The target is an SHSP domain-containing protein from Actinomycetes: MTLMRFDPFRDLDRLTEQAFGRGSRAMPMEAFRRGDEFVVALDVPGVDPADVDVTVEHNVVSVRARRRPLHADDDELVIDERPQGEFSRQLFLGDNLDSAKLSANVDRGVLTITVPVAESSKPRRVEIGRDTAERRTIETGSREPAHA

The starting design is a minibinder of 70 residues: MSLKKILKYLKKAEKKAKKYFKKLIKEGEYTEEEVKIALYIADFDYDEENDELIPYYYFPDGEKVIVYIN

This is the structural model for those sequences.
């Protein structure tokens, strides 16, 4: 009666087409920078957090979410307007984001993905090498300065 | 098209987008900060007629900018 012969990976070609042609409508998105983080929010209403999968390969973020019906097979279904099944979306992250430190959270039907801005994209002051400055630097930082 | 080839294609598109967006800055259409933000993420469509991915970028004014690869 069931189920086990089902292989969700048989539909990869169809899922790929859905991601490129339909993904934005199934999981509407907003994205913004907040300080040193880039935030992407995707609507996944009615999706159990355990049914959300976020993977990152190189700079591509792949999101898969499955919305399950609430009714059981022996319930008497009367109206069936909720879209059910698996939804996916893929996004390409630019070089200025540190995709290795991506984090994700699901709350109140929203998947929030947070990606730090890469350290290499921040300005840095370059220290000029000196032969004789190291002792003063140490002493200044460790002693008494006039402060207490 | 394999994921590896897709990634290579999208990285090429990003490089071309960076060049084009620098032109938009020079023309005064967007600021450097707006371009930096737009380059954080790309979405893409699939062109069935030509069997190719078409990346696009979102700008804070709500515009979508398409970057075609030859």
């Amino acid at each position: 009666m069931t189920l086990m012969r089902f292989d969700p990976f048989r539909d990869l070609d169809r899922l790929t087409e859905q991601a490129f042609g339909r993904g934005s409508r199934a999981m509407p998105m907003e994205a913004f920078r907040r300080g040193d983080e880039f935030v992407v929010a995707l609507d996944v209403p009615g999706v159990d957090p355990a049914d959300v999968d976020v993977t990152v390969e190189h700079n591509v973020v792949s999101v898969r979410a499955r919305r399950r019906p609430l009714h059981a097979d022996d319930d008497e279904l009367v109206i069936d307007e909720r879209p059910q099944g698996e939804f996916s979306r893929q996004l390409f992250l630019g070089d200025n984001l540190d995709s290795a430190k991506l984090s994700a959270n699901v709350d109140r039907g929203v998947l929030t993905i947070t990606v730090p801005v890469a350290e290499s994209s921040k300005p840095r002051r370059v220290e000029i090498g000196r032969d004789t400055a190291e002792r003063r630097t140490i002493e200044t930082g460790s002693r008494e300065p006039a402060h207490a | 098209m394999s994921l590896k080839k897709i990634l290579k294609y999208l990285k090429k598109a990003e490089k071309k987008a960076k060049k084009y967006f620098k032109k938009l800055i020079k023309e005064g259409e967007y600021t450097e900060e707006e371009v930096k933000i737009a380059l954080y993420i790309a979405d893409f469509d699939y062109d069935e007629e030509n069997d190719e991915l078409i990346p696009y970028y979102y700008f804070p004014d709500g515009e979508k900018v398409i970057v075609y690869i030859n």

The site centres on the target strand running from R89 to G94. The binder's first strand pairs with it through a backbone hydrogen bond from A42 to target F92, while binder Y40 and I41 rest against a largely hydrophobic patch that includes target F38, L91, L93 and L97. The binder's first helix lies across target E57, H58, V60 and F92, and the target's charged R33, R89 and D95 border the site.

All structures here are predicted, and the verdicts on binding are computed from them rather than measured. Each candidate makes one replacement in the reference, meaning the best binder so far.

Is the K64E candidate predicted to be a stronger binder? No, it binds about as well in the model. Position 64, on the binder's third strand, has no stable contact with the target as either lysine or glutamate, so the reversed charge appears to have little to act on. The starting design remains the reference.

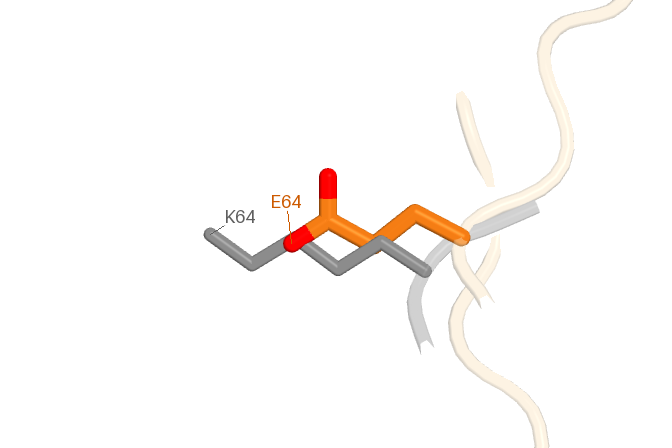
K64E is shown with the old side chain in gray and the new one in orange; target residues, blue in these close-ups, are too distant to appear. The close-ups each come from a single predicted structure, whose polar contacts are dashed; only those that persist from model to model count as bonds in the text.

With Y40E, is predicted binding tightened or loosened? Loosened, by the look of it, and the tyrosine stays. From the second helix, Y40 lies against target R33, F38, N96 and L97 and forms a backbone hydrogen bond with G94. The glutamate candidate cannot be placed reliably on the target. A charged side chain is probably a poor substitute for a broad ring over this patch, even with an arginine nearby.

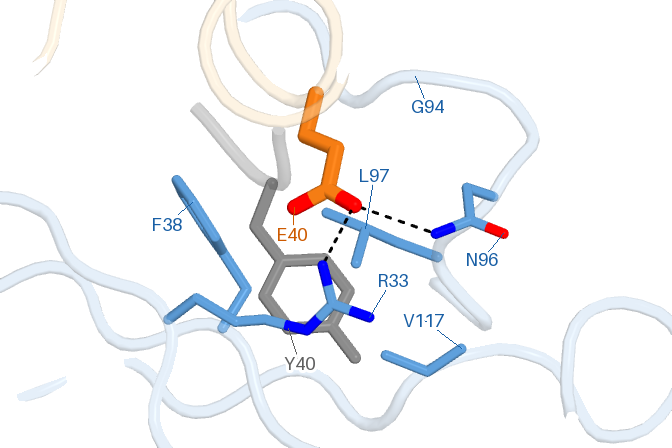
Y40E is shown among target R33, F38, G94, N96 and L97.

In the computational model, does Y58F tighten or loosen the complex? Neither, so the reference stands. Y58, on the second strand, leans on target M29, whereas phenylalanine, lacking the hydroxyl, finds no lasting partner. That contact seems to contribute little.

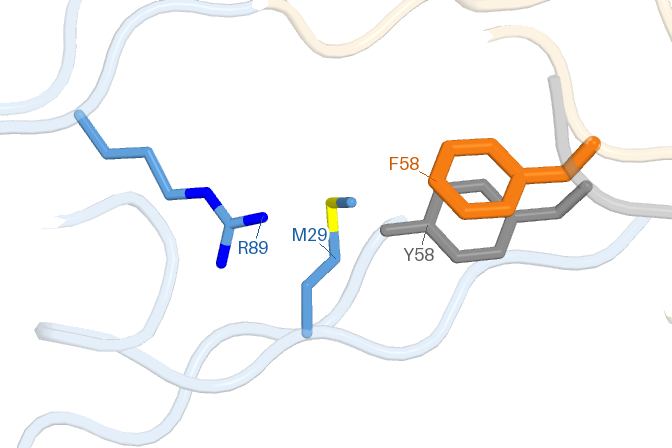
Y58F is shown with target M29 and R89.

Does A42L sacrifice predicted binding strength? No, strength is preserved, but without a gain the replacement is set aside. Both residues touch target F92 and hydrogen-bond to its backbone. The binder shifts, bringing its L7 against target F92 and taking its I41 off target L93. Strand pairing uses main-chain atoms, which may explain why either side chain serves.

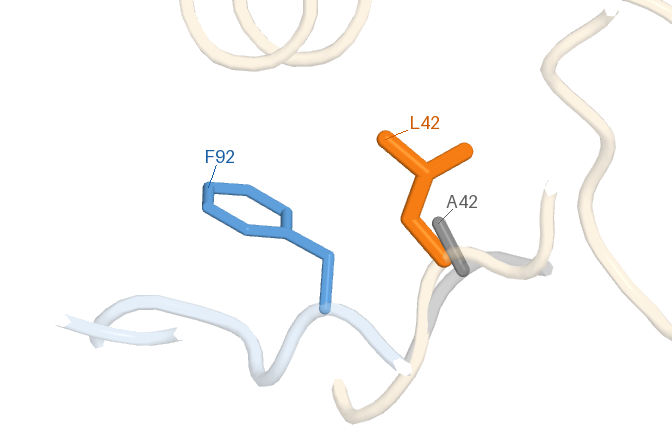
A42L is shown beside target F92, with the old binder laid onto the new pose.

Is the P55A candidate expected to bind more strongly? Yes, far more strongly in the model, and it becomes the reference. Neither residue at this second-strand position has a steady hold on the target. The binder repositions, however: its K16 and E29 form salt bridges with target D11 and R14 respectively, its Y20 meets target L12, and its Y58 leaves target M29. Proline restricts the backbone and lacks the amide hydrogen used in sheet pairing, so alanine plausibly helps by allowing a more regular strand.

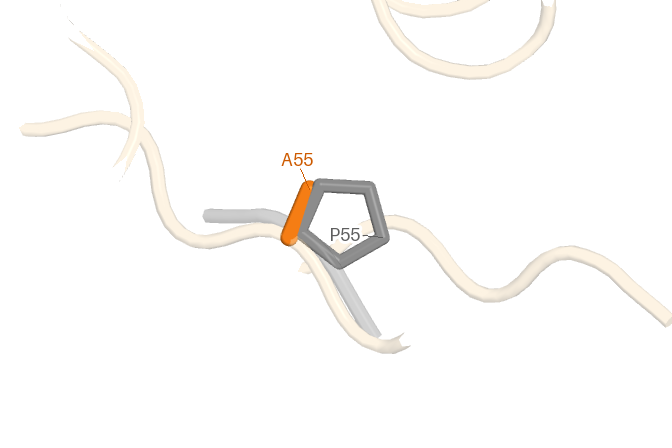
P55A is shown with the old binder laid onto the new pose and no target residue near enough to draw.

With I66V, is modelled binding tightened or loosened? Seemingly neither, and isoleucine is kept. In the reference, I66 on the third strand makes a backbone hydrogen bond with target D13 and rests on L15. The smaller valine only grazes target L3, M4 and R5 in a shifted pose. The new contacts of binder K16, Y20 and E29 disappear, while its K11 gains a salt bridge to target D95. This suggests that the target's N-terminal stretch can meet the binder in several comparable ways.

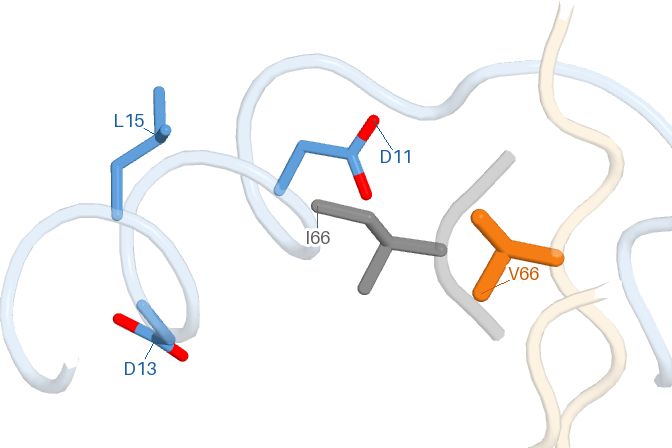
I66V is shown with target D11, D13 and L15.

Does E14A tighten or loosen the modelled complex? It loosens the complex and is discarded. E14, in the first helix, sits near the like-charged target D95, but it also presses against target F92. Alanine removes the possible repulsion yet hardly reaches the ring, and binder L7 and Y68 lose their respective contacts with target V60 and D11. The lost packing apparently outweighs any electrostatic relief.

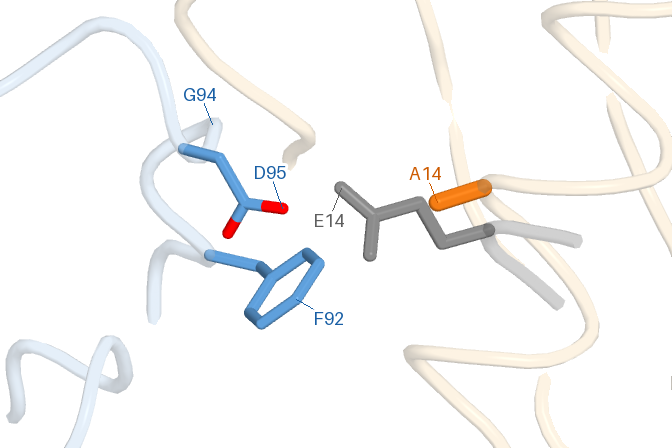
E14A is shown with target F92, G94 and D95.

Does I37L sacrifice computed binding strength? No, strength improves, and this candidate becomes the reference, carrying P55A with it. Either residue at this second-helix position only brushes target R33. The pose changes and binder K16, Y20 and E29 lose their contacts, so the interface does not explain the gain. One possibility is that leucine suits a helix better than the beta-branched isoleucine.

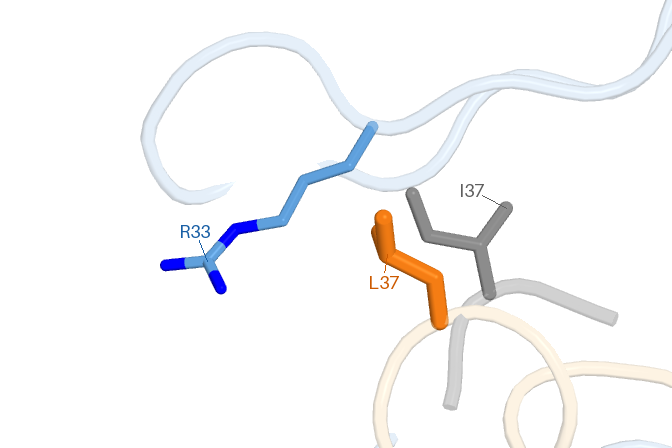
I37L is shown beside target R33.

Is the I41F candidate a stronger binder in the prediction? No, it is far weaker and is dropped. I41, on the first strand, nestles against target F38, L91 and L93, whereas phenylalanine leaves the binder without a dependable pose. The ring is also hydrophobic, but it is probably too bulky or too flat for this space.

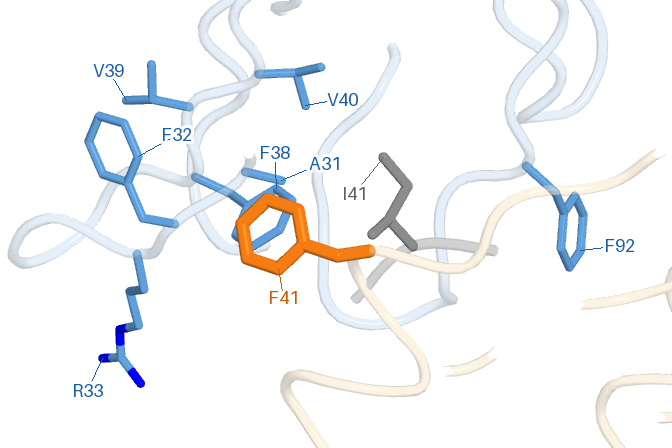
I41F is laid onto the earlier design's pose, near target A31, R33, F38, V40 and F92.

With E52L, is binding expected to tighten or loosen? Seemingly neither, so the reference is unchanged. The binder moves, but this second-strand position makes no consistent target contact before or after. A hydrophobic side chain presumably offers little without a surface to bury itself against.

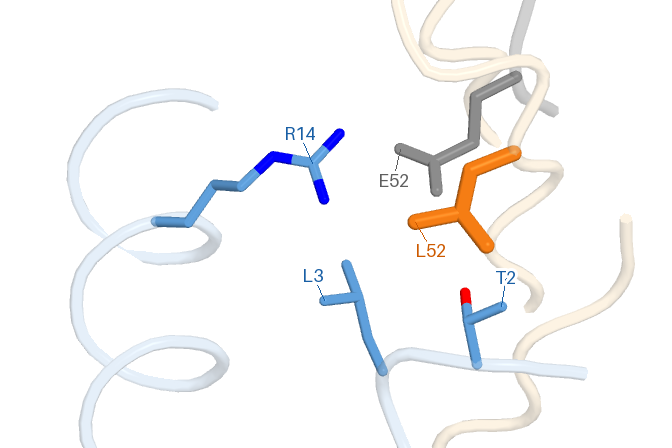
E52L is shown with target T2, L3 and R14.

In the model, does D47P tighten or loosen the complex? Neither, and it is not carried forward. Neither residue at this first-strand position engages the target steadily, although the pose shifts and binder Y68 parts from target R10. Proline seems tolerable here, so its apparent cost at position 55 does not extend to every strand position.

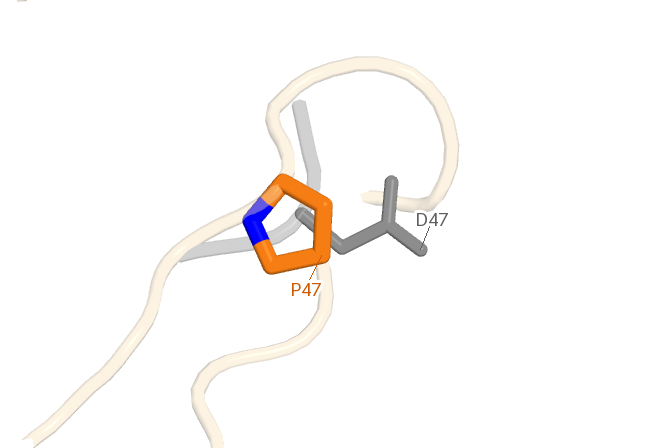
D47P is shown with the old binder laid onto the new pose and no target residue in range.

Does I41L sacrifice predicted binding strength? Yes, a great deal of it, and isoleucine stays. The fit against target F38, L91 and L93 gives way to a complex with no trustworthy arrangement. Leucine matches isoleucine in size and differs in where it branches, so bulk alone cannot explain both replacements at position 41. The likelier requirement is isoleucine's particular shape, perhaps together with the preference of beta-branched residues for strands.

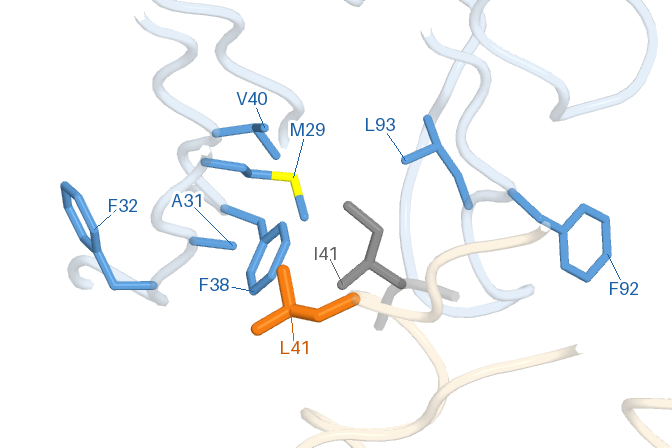
I41L is laid onto the earlier design's pose, near target F38, V40, F92 and L93.

Is the V65I candidate predicted to bind more strongly? No, about as well, and the reference holds. On the third strand, valine skims target M4 and R5, while the larger isoleucine settles against L12 and R14 in a shifted pose. Binder Y20 regains target L12, binder E29 regains its salt bridge to target R14, and binder I41 reaches target V40. Added contacts evidently need not improve a design.

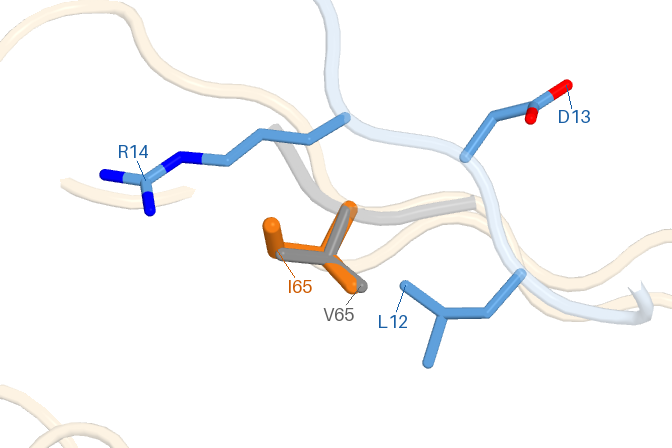
V65I is shown with target L12, D13 and R14, with the old binder laid onto the new pose.

With E52P, is computed binding tightened or loosened? Neither, by the look of it, so glutamate remains. Position 52 still has no regular partner on the target, and binder D43 loses its contact with target L91 at no evident cost. Since both leucine and proline are tolerated, this position seems to ask little of its side chain.

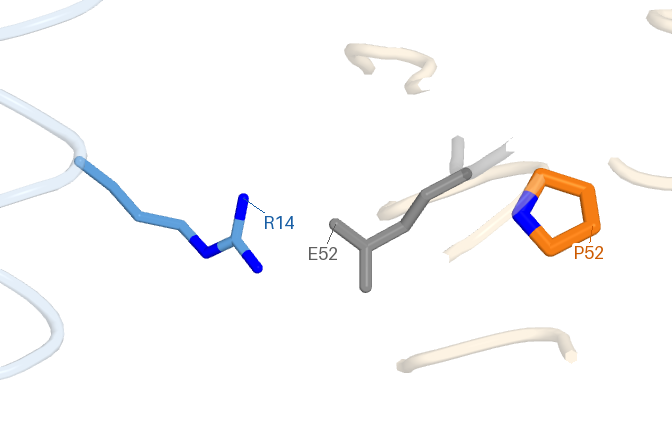
E52P is shown with target R14.

In the computational model, does D43E tighten or loosen the complex? It tightens the complex and joins P55A and I37L in the reference. On the first strand, both acids form a salt bridge with target R89 and lie against L91. The pose adjusts, with binder A42 no longer packing against target F92 and binder Y68 leaving target R10. No new contact accounts for the gain, though glutamate's extra methylene may let the same salt bridge adopt a better geometry.

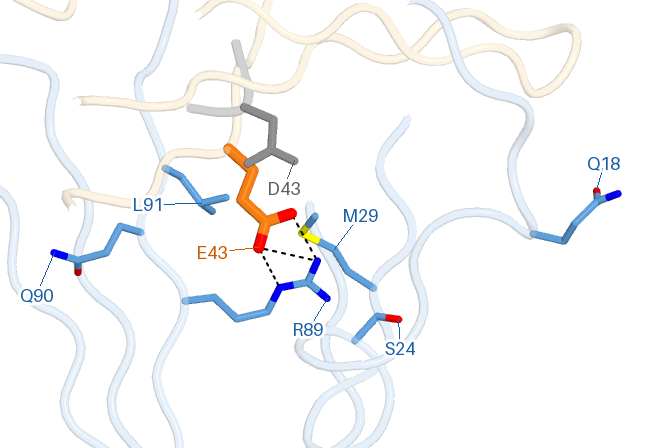
D43E is shown with target M29, R89, Q90 and L91.

Does L10F sacrifice modelled binding strength? Yes, strength is lost, and leucine is retained. Both side chains reach target F92 from the first helix. With phenylalanine the binder shifts, its L3 gaining target H58 while its E14 comes away from F92. The larger ring may disturb the helix's seating, and the result echoes E14A, which also gives up packing between position 14 and target F92.

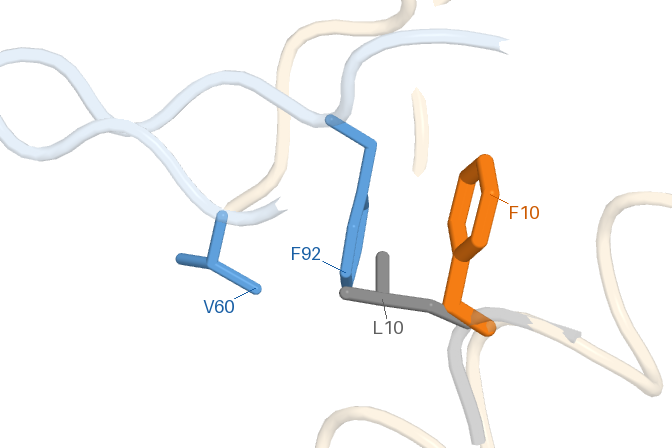
L10F is shown with target V60 and F92.

Is the K16L candidate expected to be a stronger binder? No, it binds about as well in the model and is not adopted. In this reference, K16 on the first helix has only a glancing contact with target D11, and leucine has no stable one in its altered pose. There appears to be little for the missing charge to disrupt.

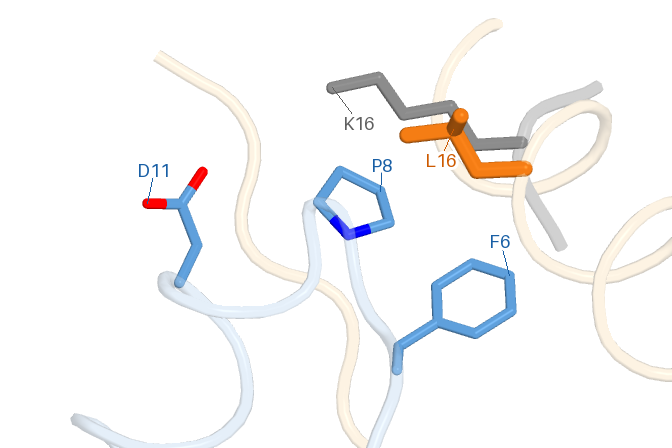
K16L is shown with target F6, P8 and D11.

With K64E made in the present reference, is predicted binding tightened or loosened? Seemingly neither, and lysine stays. K64 now forms a backbone hydrogen bond with target L15 and lies against E17. Glutamate gives these up as the pose shifts, and only just reaches target R22. The same replacement is thus neutral in two settings, suggesting that these contacts are dispensable.

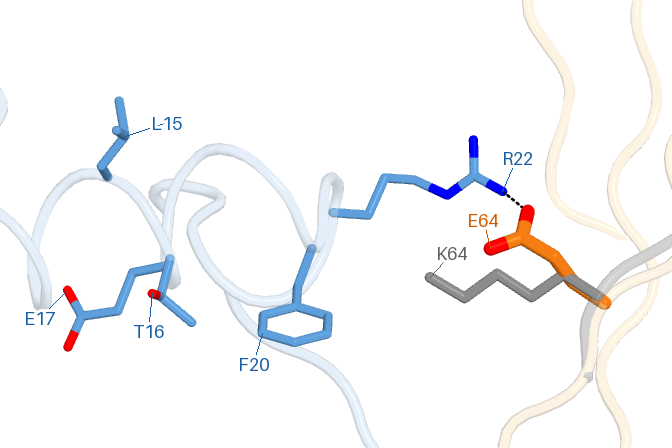
K64E is shown with target L15, E17, F20 and R22.

Does L3M tighten or loosen the modelled complex? Neither, so the reference is kept. Near the start of the binder's first helix, leucine and methionine both rest on target E57 and V60. The pose shifts and binder Y20 and V65 pick up target F6, with no clear benefit. Methionine seems to supply an equivalent nonpolar surface.

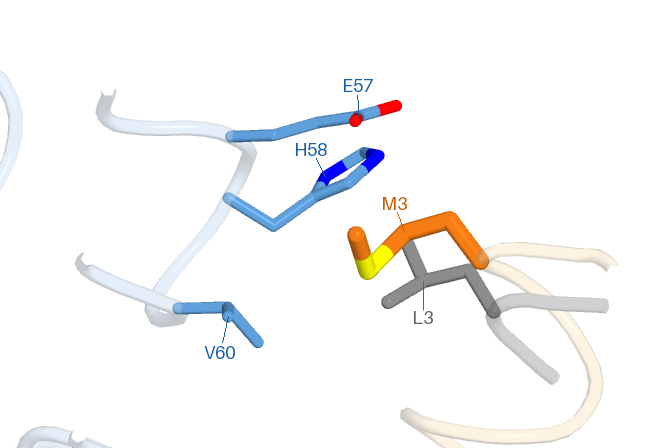
Binder replacement L3M is shown with target E57, H58 and V60.

The best design overall combines P55A, I37L and D43E, and is predicted to bind far better than the start, with a confidently modelled interface: MSLKKILKYLKKAEKKAKKYFKKLIKEGEYTEEEVKLALYIAEFDYDEENDELIAYYYFPDGEKVIVYIN

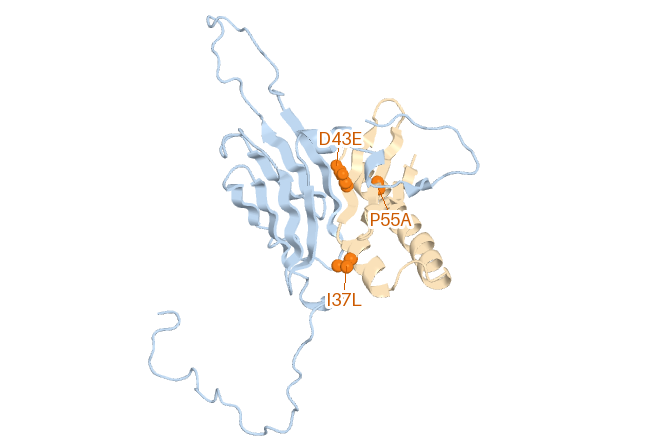
The final complex shows the target in pale blue and the binder in pale orange, with side chains that differ from the start as orange spheres.

Against this target, the predictions favor an interface built around binder positions 40 to 44, with Y40, A42 and F44 making backbone hydrogen bonds to target G94, F92 and Q90 respectively. They favor tyrosine's ring over an acid at 40, isoleucine specifically at 41 against target F38, L91 and L93, and the longer acid, glutamate, at 43 opposite target R89. Position 42 accepts alanine or leucine. In the first helix, nonpolar residues at 3 and 7 cover target V60, while L10 and E14 pack around target F92.

Away from the main contacts, the models prefer alanine to proline at strand position 55 and leucine to isoleucine at helix position 37, probably because these support the binder's own fold. Contacts with the target's N-terminal stretch, including those of binder positions 64 to 68, come and go without tracking the outcome. The changes to avoid, by these predictions, are glutamate at 40, phenylalanine at 10, alanine at 14 and, above all, leucine or phenylalanine at 41.